# Recognition of a Thermofilum PadR protein by a helical minibinder

The target is the transcription regulator PadR N-terminal domain-containing protein from Thermofilum.

Target sequence: MHIFMGRFAKNPLTLTILSLLRRRPMTGIEIIEEIEAMTLGFWKPSPGAVYPTLKLLEKNGLVRHEEKGWQKVYYLTDKGRLELEKMCMPGQPETLEDVLSIIEGYVEYLKESGLALKVSAESREKLKKIVEELAKLSSSAQ

Starting binder sequence: SREELLSDLNLIFATSEIAIEKYAEKGENADSEEAKEDAERFPAFLNEQTKKAADILEEMEKQ

Here is the predicted structure of the unmutated complex.
Amino acid sequence: MHIFMGRFAKNPLTLTILSLLRRRPMTGIEIIEEIEAMTLGFWKPSPGAVYPTLKLLEKNGLVRHEEKGWQKVYYLTDKGRLELEKMCMPGQPETLEDVLSIIEGYVEYLKESGLALKVSAESREKLKKIVEELAKLSSSAQ
Amino acid sequence: SREELLSDLNLIFATSEIAIEKYAEKGENADSEEAKEDAERFPAFLNEQTKKAADILEEMEKQ
Repeated sequence: MHIFMGRFAKNPLTLTILSLLRRRPMTGIEIIEEIEAMTLGFWKPSPGAVYPTLKLLEKNGLVRHEEKGWQKVYYLTDKGRLELEKMCMPGQPETLEDVLSIIEGYVEYLKESGLALKVSAESREKLKKIVEELAKLSSSAQ
Repeated sequence: SREELLSDLNLIFATSEIAIEKYAEKGENADSEEAKEDAERFPAFLNEQTKKAADILEEMEKQ
């Protein structure tokens, strides 16, 4: 479940918070409660995870807050909406580091999923060819 | 809009992925009664998430 999650899902709490705020403004407590409700209690993020994430998103201009009485109500900014759209649409990797991260994600999935335990002869040959091509790229970087 | 539907679909995907991970972690440490309760609740949760995703995909086809 992480083939496309290597880069985009490294912080799924970020994706979730931005997606919730796109639907409506929320306090930090409302965000926690909504995630718990949506997942039938299987996921209840801690305030120690949610509030620092909100501060980081605010520092990057993706969310803002307004004080309404004694509560902070968080809103998605226009920049946050655009960034969320990039997370929700398949994008092309822009840098070598992006491509390498995606490749690492696929390798991690193969190791964790057990798919590599019963590899057909055809799949093994494909794997050998991929390794050969990667080695060529590494040796030609000079 | 299509972007809003994609965002909703990705929200379902992200929350489902984390819920699956938490379910697996909890199962390693759950007692027998907790494990039984979770085994009853988790398939219902997955079915609900599947239905939500299917509804979004159907709506996207209309656009």

All structures and binding effects here are computed predictions, not measurements.

## The first helix and the target's Trp43

The first variant, p.Lys22Ala, shortens a first-helix lysine that rests against the target's Trp43. The interface after this swap is predicted to be less stable, and the starting design remains the running best. No reliable complex emerges, but alanine presumably lacks the reach to cover the indole ring.

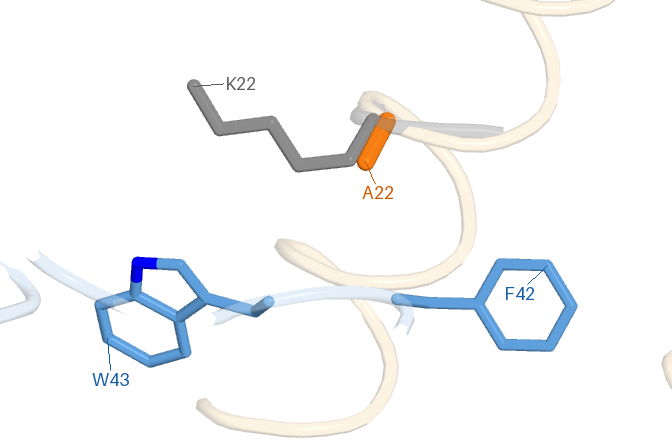
The p.Lys22Ala swap, overlaid on the earlier pose near target Phe42 and Trp43, with the old side chain gray, the new one orange and target residues blue. Throughout, dashed lines are the polar contacts of just the one model drawn; a bond that most other predictions lack is treated as absent in the text.

In p.Ser7Asp/p.Asp8Gln/p.Glu17Met, the original Ser7 hydrogen-bonds to target Arg22, Asp8 forms a salt bridge with that arginine, and Glu17 lies against target Met5. The variant's affinity is estimated to be lower than that of the running best, so it is dropped. Its placement is uncertain; losing Asp8's charge is one possible cause.

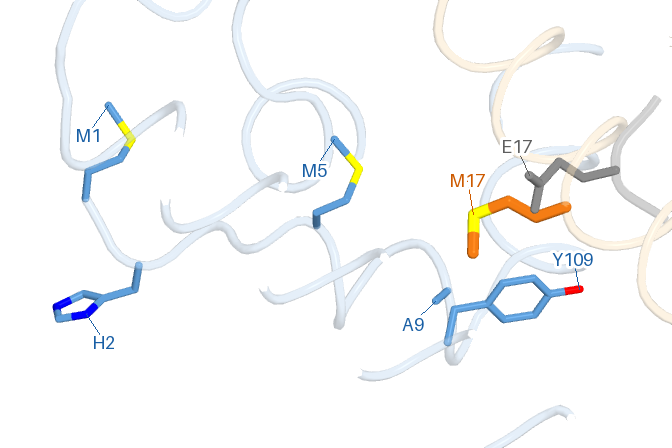
The p.Glu17Met swap with target Met1, His2, Met5, Ala9 and Tyr109.

The swap p.Phe13Pro replaces a first-helix residue with no lasting target contact. Introducing it is expected to lower binding, and it is not kept. The model finds no convincing arrangement, perhaps because proline, lacking an amide hydrogen, disrupts the binding helix.

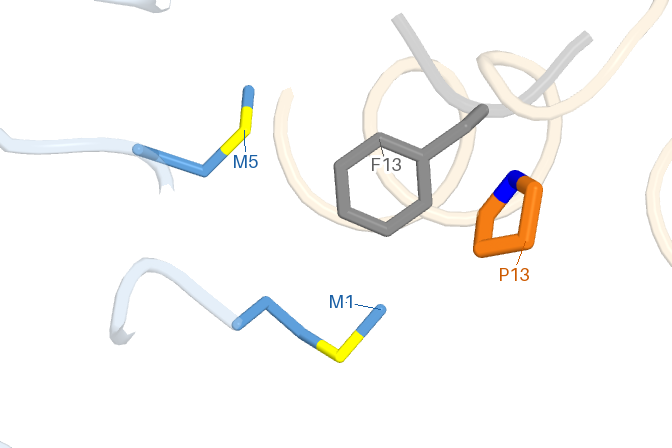
The p.Phe13Pro swap, overlaid on the earlier pose near target Met1 and Met5.

With p.Ile18Val, a side chain touching target Pro12 and Trp43 loses one carbon. The model says this strengthens the interface, and the variant becomes the running best. Valine keeps both partners, while binder Thr15 trades target Thr39 for Met38 and Trp43, and binder Phe45 reaches target Phe42. The smaller residue may let the helices settle more snugly.

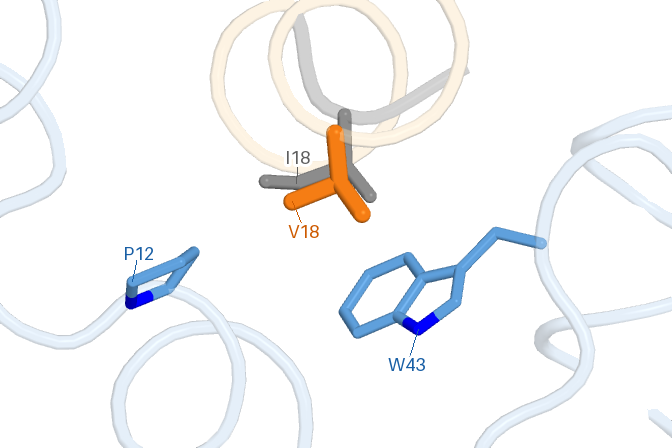
The p.Ile18Val swap with target Pro12 and Trp43.

## Around the target's Phe42 loop

The pair p.Lys22Pro/p.Arg41Lys alters Lys22, now only grazing target Phe42 and Trp43, and second-helix Arg41, which hydrogen-bonds to the backbone of target Leu40 and leans on target Phe42. Think of it as a large predicted downgrade to binding; it is discarded. No dependable pose results. Proline could distort the helix, and lysine may poorly imitate arginine's flat, hydrogen-bonding tip.

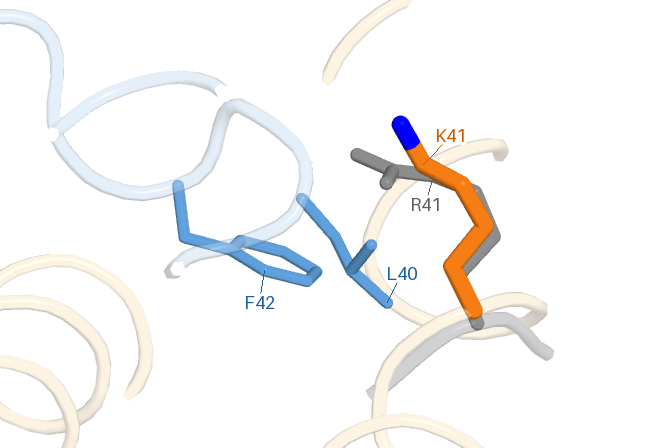
The p.Arg41Lys swap, overlaid on the earlier pose near target Leu40 and Phe42.

In p.Glu21Asp/p.Phe42Lys, binder Glu21 has no persistent partner, whereas binder Phe42 sits against the target's own Phe42. What the pair does in the model is sharply reduce binding, so it is set aside. The docking is unreliable, though a charge in a nonpolar contact is a likely liability.

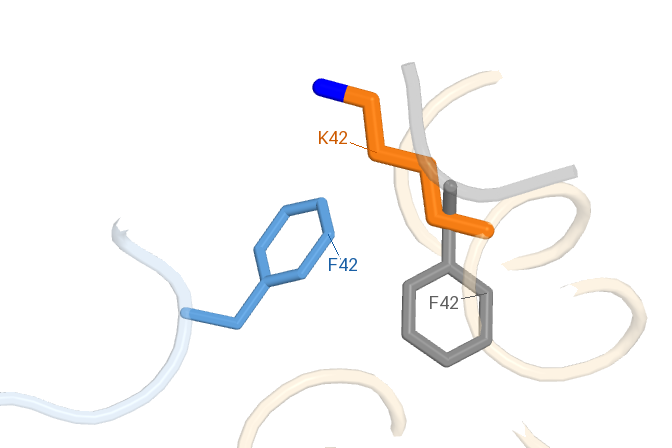
The binder's p.Phe42Lys swap with target Phe42.

## The central groove and its flanks

The swap p.Ala14Val enlarges a first-helix residue touching target Leu15. The resulting interface is predicted to be about as stable as before, and the running best stands. Valine additionally reaches target Pro12, while binder Glu4 loses touch with target Arg22, so gain and loss may cancel.

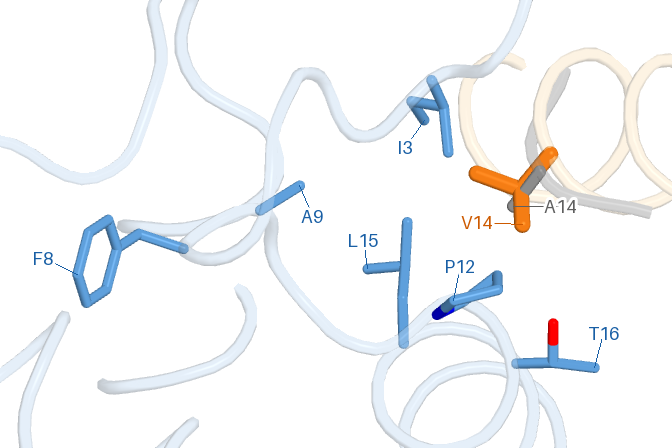
The p.Ala14Val swap with target Phe8, Ala9, Pro12, Leu15 and Thr16.

Next, p.Glu4Asp shortens the acid lying against target Arg22. The variant's affinity is estimated to be close to that of the running best, which stays. Binder Asp4 and Glu3 both form salt bridges with that arginine, and binder Leu11 touches target Leu20. Exposed ion pairs may add little because water competes for them.

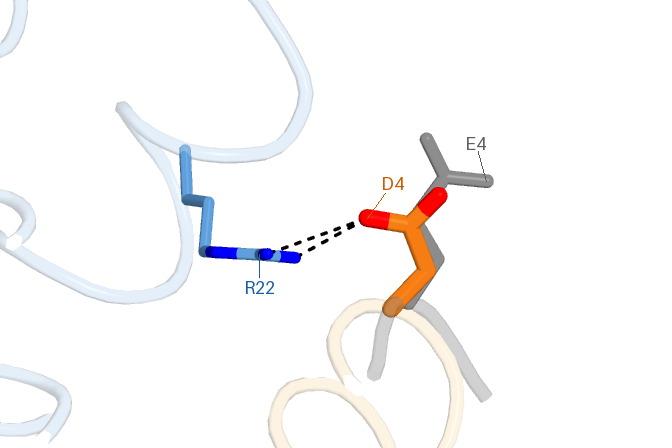
The p.Glu4Asp swap with target Arg22.

The variant p.Lys22Ala/p.Phe42Leu trims the lysine skimming target Phe42 and Trp43 and the binder ring that meets target Phe42. Introducing both is expected to lower binding, and neither is retained. No trustworthy pose is found. The lysine swap was unfavorable alone, so leucine need not be responsible.

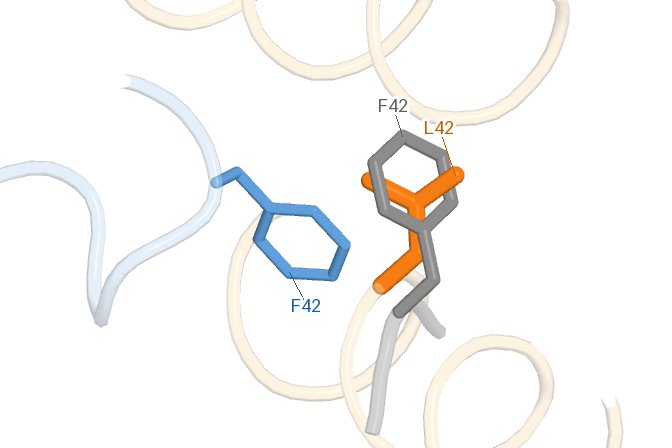
The binder's p.Phe42Leu swap with target Phe42.

In p.Ser7Ile/p.Ala14Val/p.Glu48Met, the outgoing Ser7 hydrogen-bonds to target Arg22, Ala14 touches target Leu15, and second-helix Glu48 brushes target Leu40. The model says the trio greatly strengthens the interface, making this the running best. Ile7 spans target Arg22, Leu84 and Cys88, Val14 adds target Pro12, and Met48 settles on target Leu40. Binder Asn10 gains a hydrogen bond to the backbone of target Cys88, and binder Glu3 no longer sits close to the like-charged target Glu85. Broader nonpolar burial probably helps. Valine alone was neutral, which points to the other swaps or the combination.

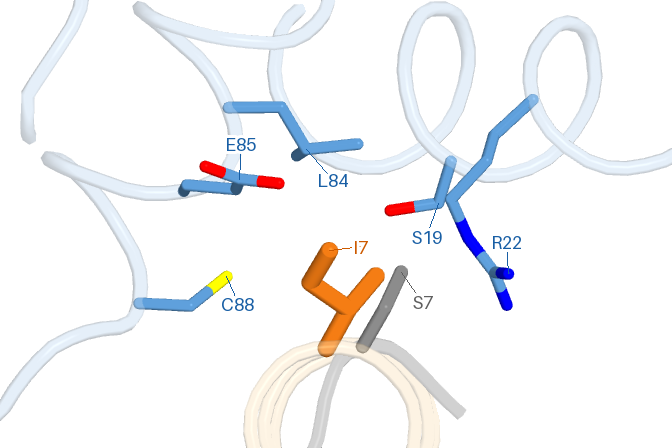
The p.Ser7Ile swap with target Ser19, Arg22, Leu84, Glu85 and Cys88.

## The edge near the target's Glu85

The pair p.Glu3Leu/p.Leu6Phe changes Glu3, which grazes target Glu85 and Met89, and Leu6, which skims target Cys88, Met89 and Pro90. Think of it as neutral for predicted binding; it is not adopted. Leu3 lies on target Glu85 and Met89, and Phe6 on target Phe4 and Met89, but these contacts may be too peripheral to matter.

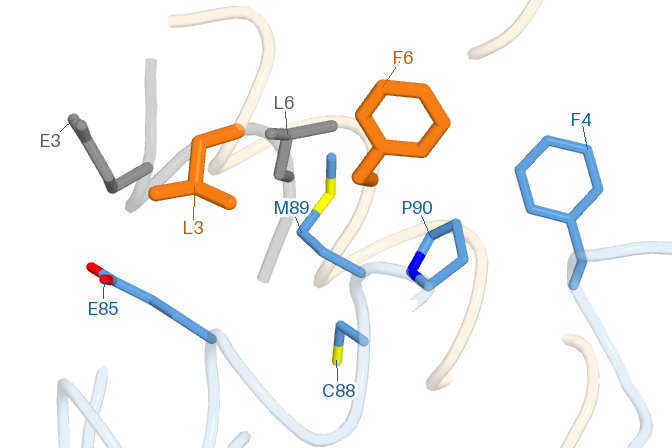
The p.Glu3Leu/p.Leu6Phe swaps with target Phe4, Glu85, Cys88, Met89 and Pro90.

The variant p.Glu3Asp/p.Val14Glu/p.Val18Leu alters the same edge glutamate, along with Val14, against target Pro12 and Leu15, and Val18, against target Pro12 and Trp43. Its computed effect is to reduce binding severely, and it is rejected. Without a credible pose, the cause is uncertain: Glu14 would bury a charge, and Leu18 may fit poorly.

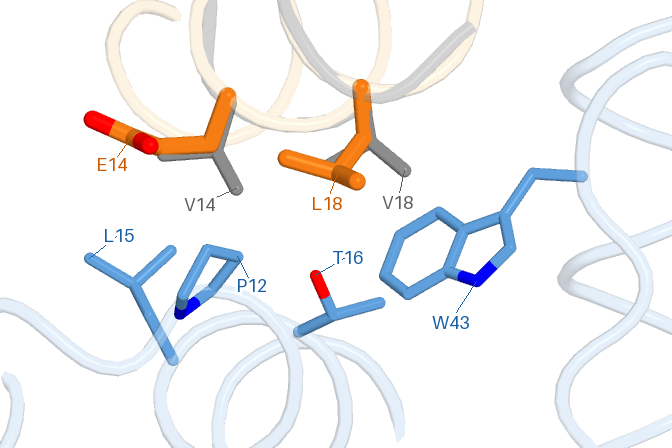
The p.Val14Glu/p.Val18Leu swaps, overlaid on the earlier pose near target Pro12, Leu15, Thr16 and Trp43.

In p.Glu3Met/p.Ser32Pro, Glu3 again starts in light contact with target Glu85 and Met89, while Ser32, early in the second helix, has no steady partner. The interface is predicted to be more stable, and this becomes the running best. Met3 rests on target Glu85, and Pro32 stays clear of the target. Removing an acid beside an acid may help, although the earlier variant with Leu3 brought no gain. Proline might instead steady the start of its helix.

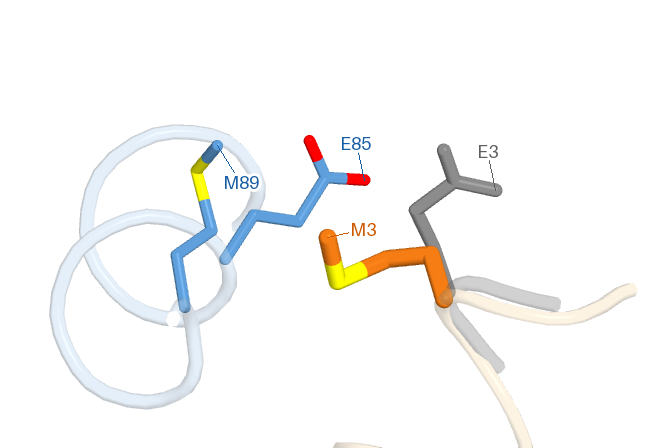
The p.Glu3Met swap with target Glu85 and Met89.

## The rim and the binding face

The pair p.Ala24Leu/p.Leu46Met changes one residue on each helix, neither in regular contact with the target. Its affinity is estimated to be near that of the running best, which is retained. Leu24 brushes target Glu108 and Glu112, and Met46 meets target Tyr106 and Tyr109. The contacts do not explain why nothing is gained.

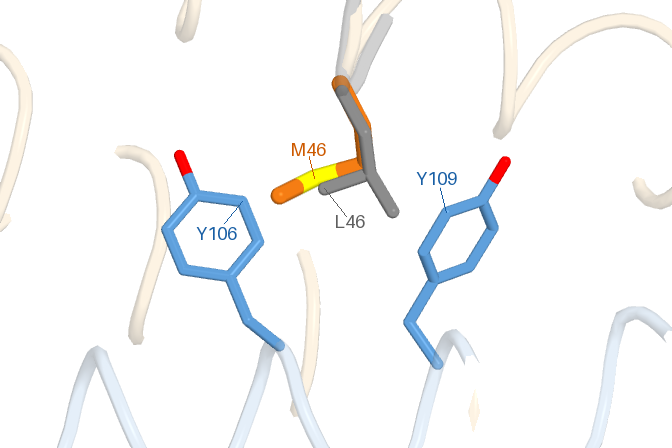
The p.Leu46Met swap with target Tyr106 and Tyr109, the old binder overlaid on the new pose.

In p.Glu4Asp/p.Phe42Leu/p.Glu58Lys, binder Glu4 grazes target Arg22, binder Phe42 meets target Phe42, and binder Glu58 touches nothing consistently. Introducing these swaps is expected to leave binding intact, and they are not carried forward. Asp4 forms salt bridges with target Arg22 and Arg81, Lys58 stays free, and Leu42 keeps the contact with target Phe42 as nearby packing rearranges. Nonpolar character may thus matter more than aromaticity at binder position 42.

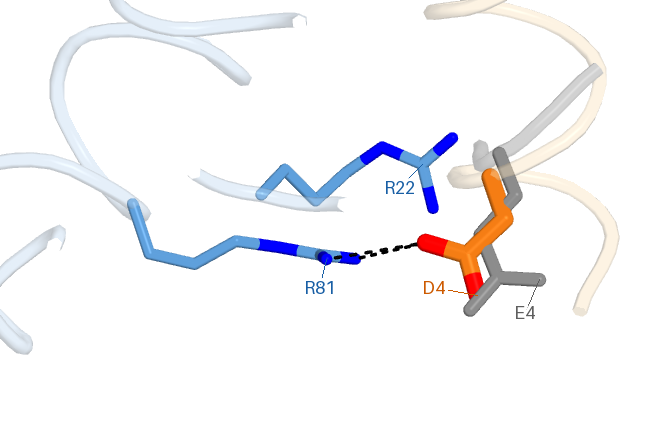
The p.Glu4Asp swap with target Arg22 and Arg81.

The variant p.Asp8Lys/p.Val14Met replaces Asp8, now salt-bridged to target Arg22 and Arg23, and Val14, nestled against target Phe8, Pro12 and Leu15. The model says it weakens the interface, so the running best holds. Lys8 finds no partner, and Met14 keeps Pro12 and Leu15 but loses Phe8. Charge reversal beside the arginines is a plausible cause, though methionine may contribute.

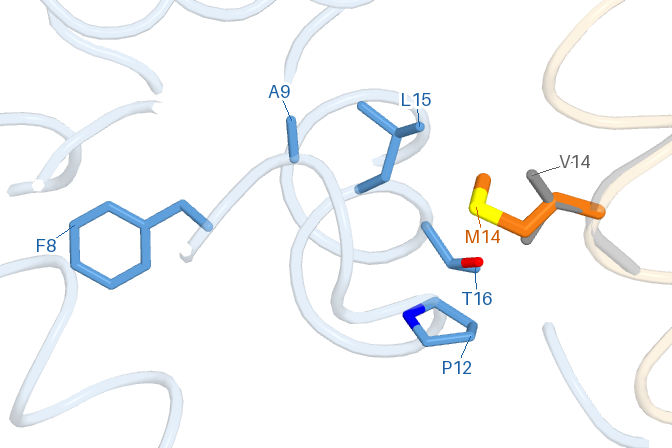
The p.Val14Met swap with target Phe8, Ala9, Pro12, Leu15 and Thr16.

The swap p.Phe45Asp replaces a second-helix ring covering target Thr39, Leu40 and Phe42. Think of it as a major downgrade to predicted binding; phenylalanine stays. Aspartate retains only Leu40, and binder Met48 and Thr15 lose target Leu40 and Thr39, respectively, despite some new packing elsewhere. A small, charged group probably cannot cover this largely nonpolar patch.

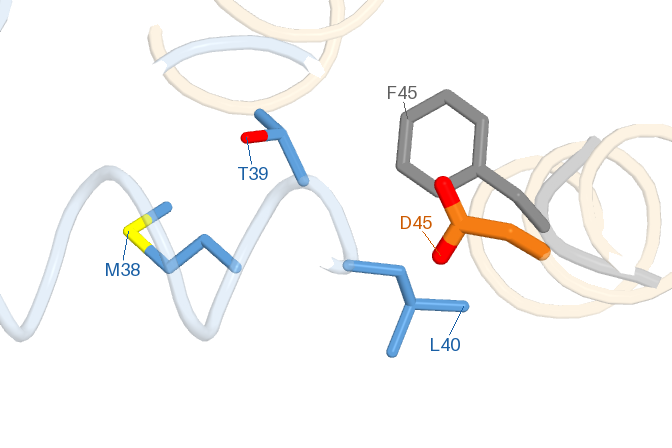
The p.Phe45Asp swap with target Met38, Thr39 and Leu40, the old binder overlaid on the new pose.

In p.Asn10Arg/p.Ala19Arg/p.Arg41Gln, binder Asn10 and Arg41 hydrogen-bond to the backbone at target Cys88 and Leu40, respectively, and Ala19 skims target Phe42. What the trio does, by prediction, is greatly reduce binding, and it is abandoned. No well-defined complex forms. Both hydrogen bonds are at risk, and the incoming arginines may crowd the interface.

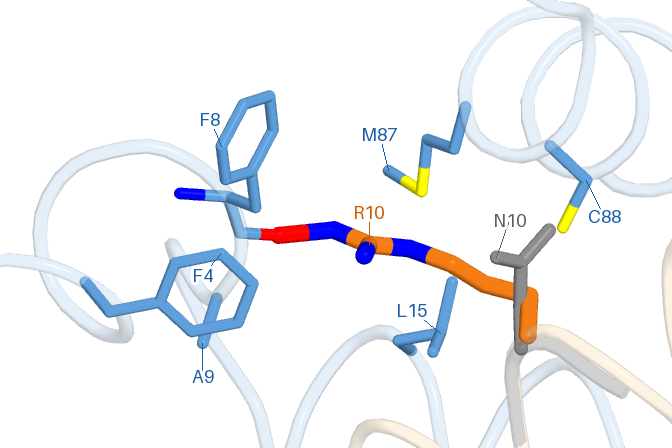
The p.Asn10Arg swap with target Phe4, Phe8, Ala9, Leu15, Met87 and Cys88.

The pair p.Asp8Asn/p.Phe13Tyr changes the acid paired with target Arg22 and Arg23 and a ring without a stable target contact. The interface is predicted to be far less stable, leaving the running best unchanged. Neither new residue engages the target, and the binder shifts: Met3 takes over target Leu84 and Cys88 from Ile7, and Asn10 no longer rests on Cys88. The lost salt bridges may have held the helix in register, though tyrosine's role is untested alone.

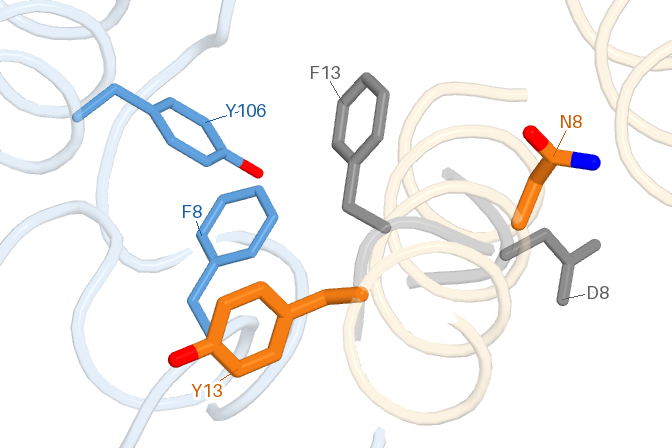
The p.Asp8Asn/p.Phe13Tyr swaps with target Phe8 and Tyr106, the old binder overlaid on the new pose.

## What the target asks of a binder

The best design overall carries p.Glu3Met/p.Ser7Ile/p.Ala14Val/p.Ile18Val/p.Ser32Pro/p.Glu48Met. It is predicted to bind far better than the start, with a confidently modelled interface.

Final binder sequence: SRMELLIDLNLIFVTSEVAIEKYAEKGENADPEEAKEDAERFPAFLNMQTKKAADILEEMEKQ

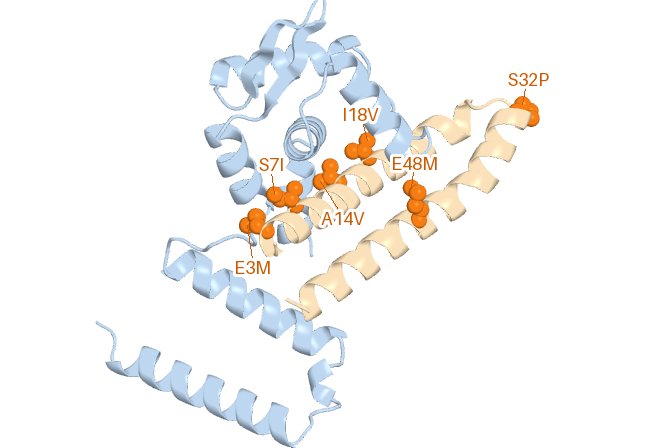
The final complex, with the target pale blue, the binder pale orange and side chains that differ from the start as orange spheres.

The predictions favor a nonpolar stripe along the binder's first helix: Ile7 against target Leu84 and Cys88, Leu11 against target Thr16, Ser19 and Met38, and compact valines at 14 and 18 around target Pro12. On the second helix, they favor Phe45, a nonpolar residue at 42 and methionine at 48 over the target's Thr39, Leu40 and Phe42.

The favored polar anchors are binder Asp8, facing target Arg22 and Arg23, and binder Asn10 and Arg41, which bond to the target's backbone. Every variant replacing them fares worse in the model, although always with other swaps present. The predictions also discourage charges at binder positions 14, 42 and 45, proline within the first helix and trimming binder Lys22, while extra contacts at the rim generally earn little.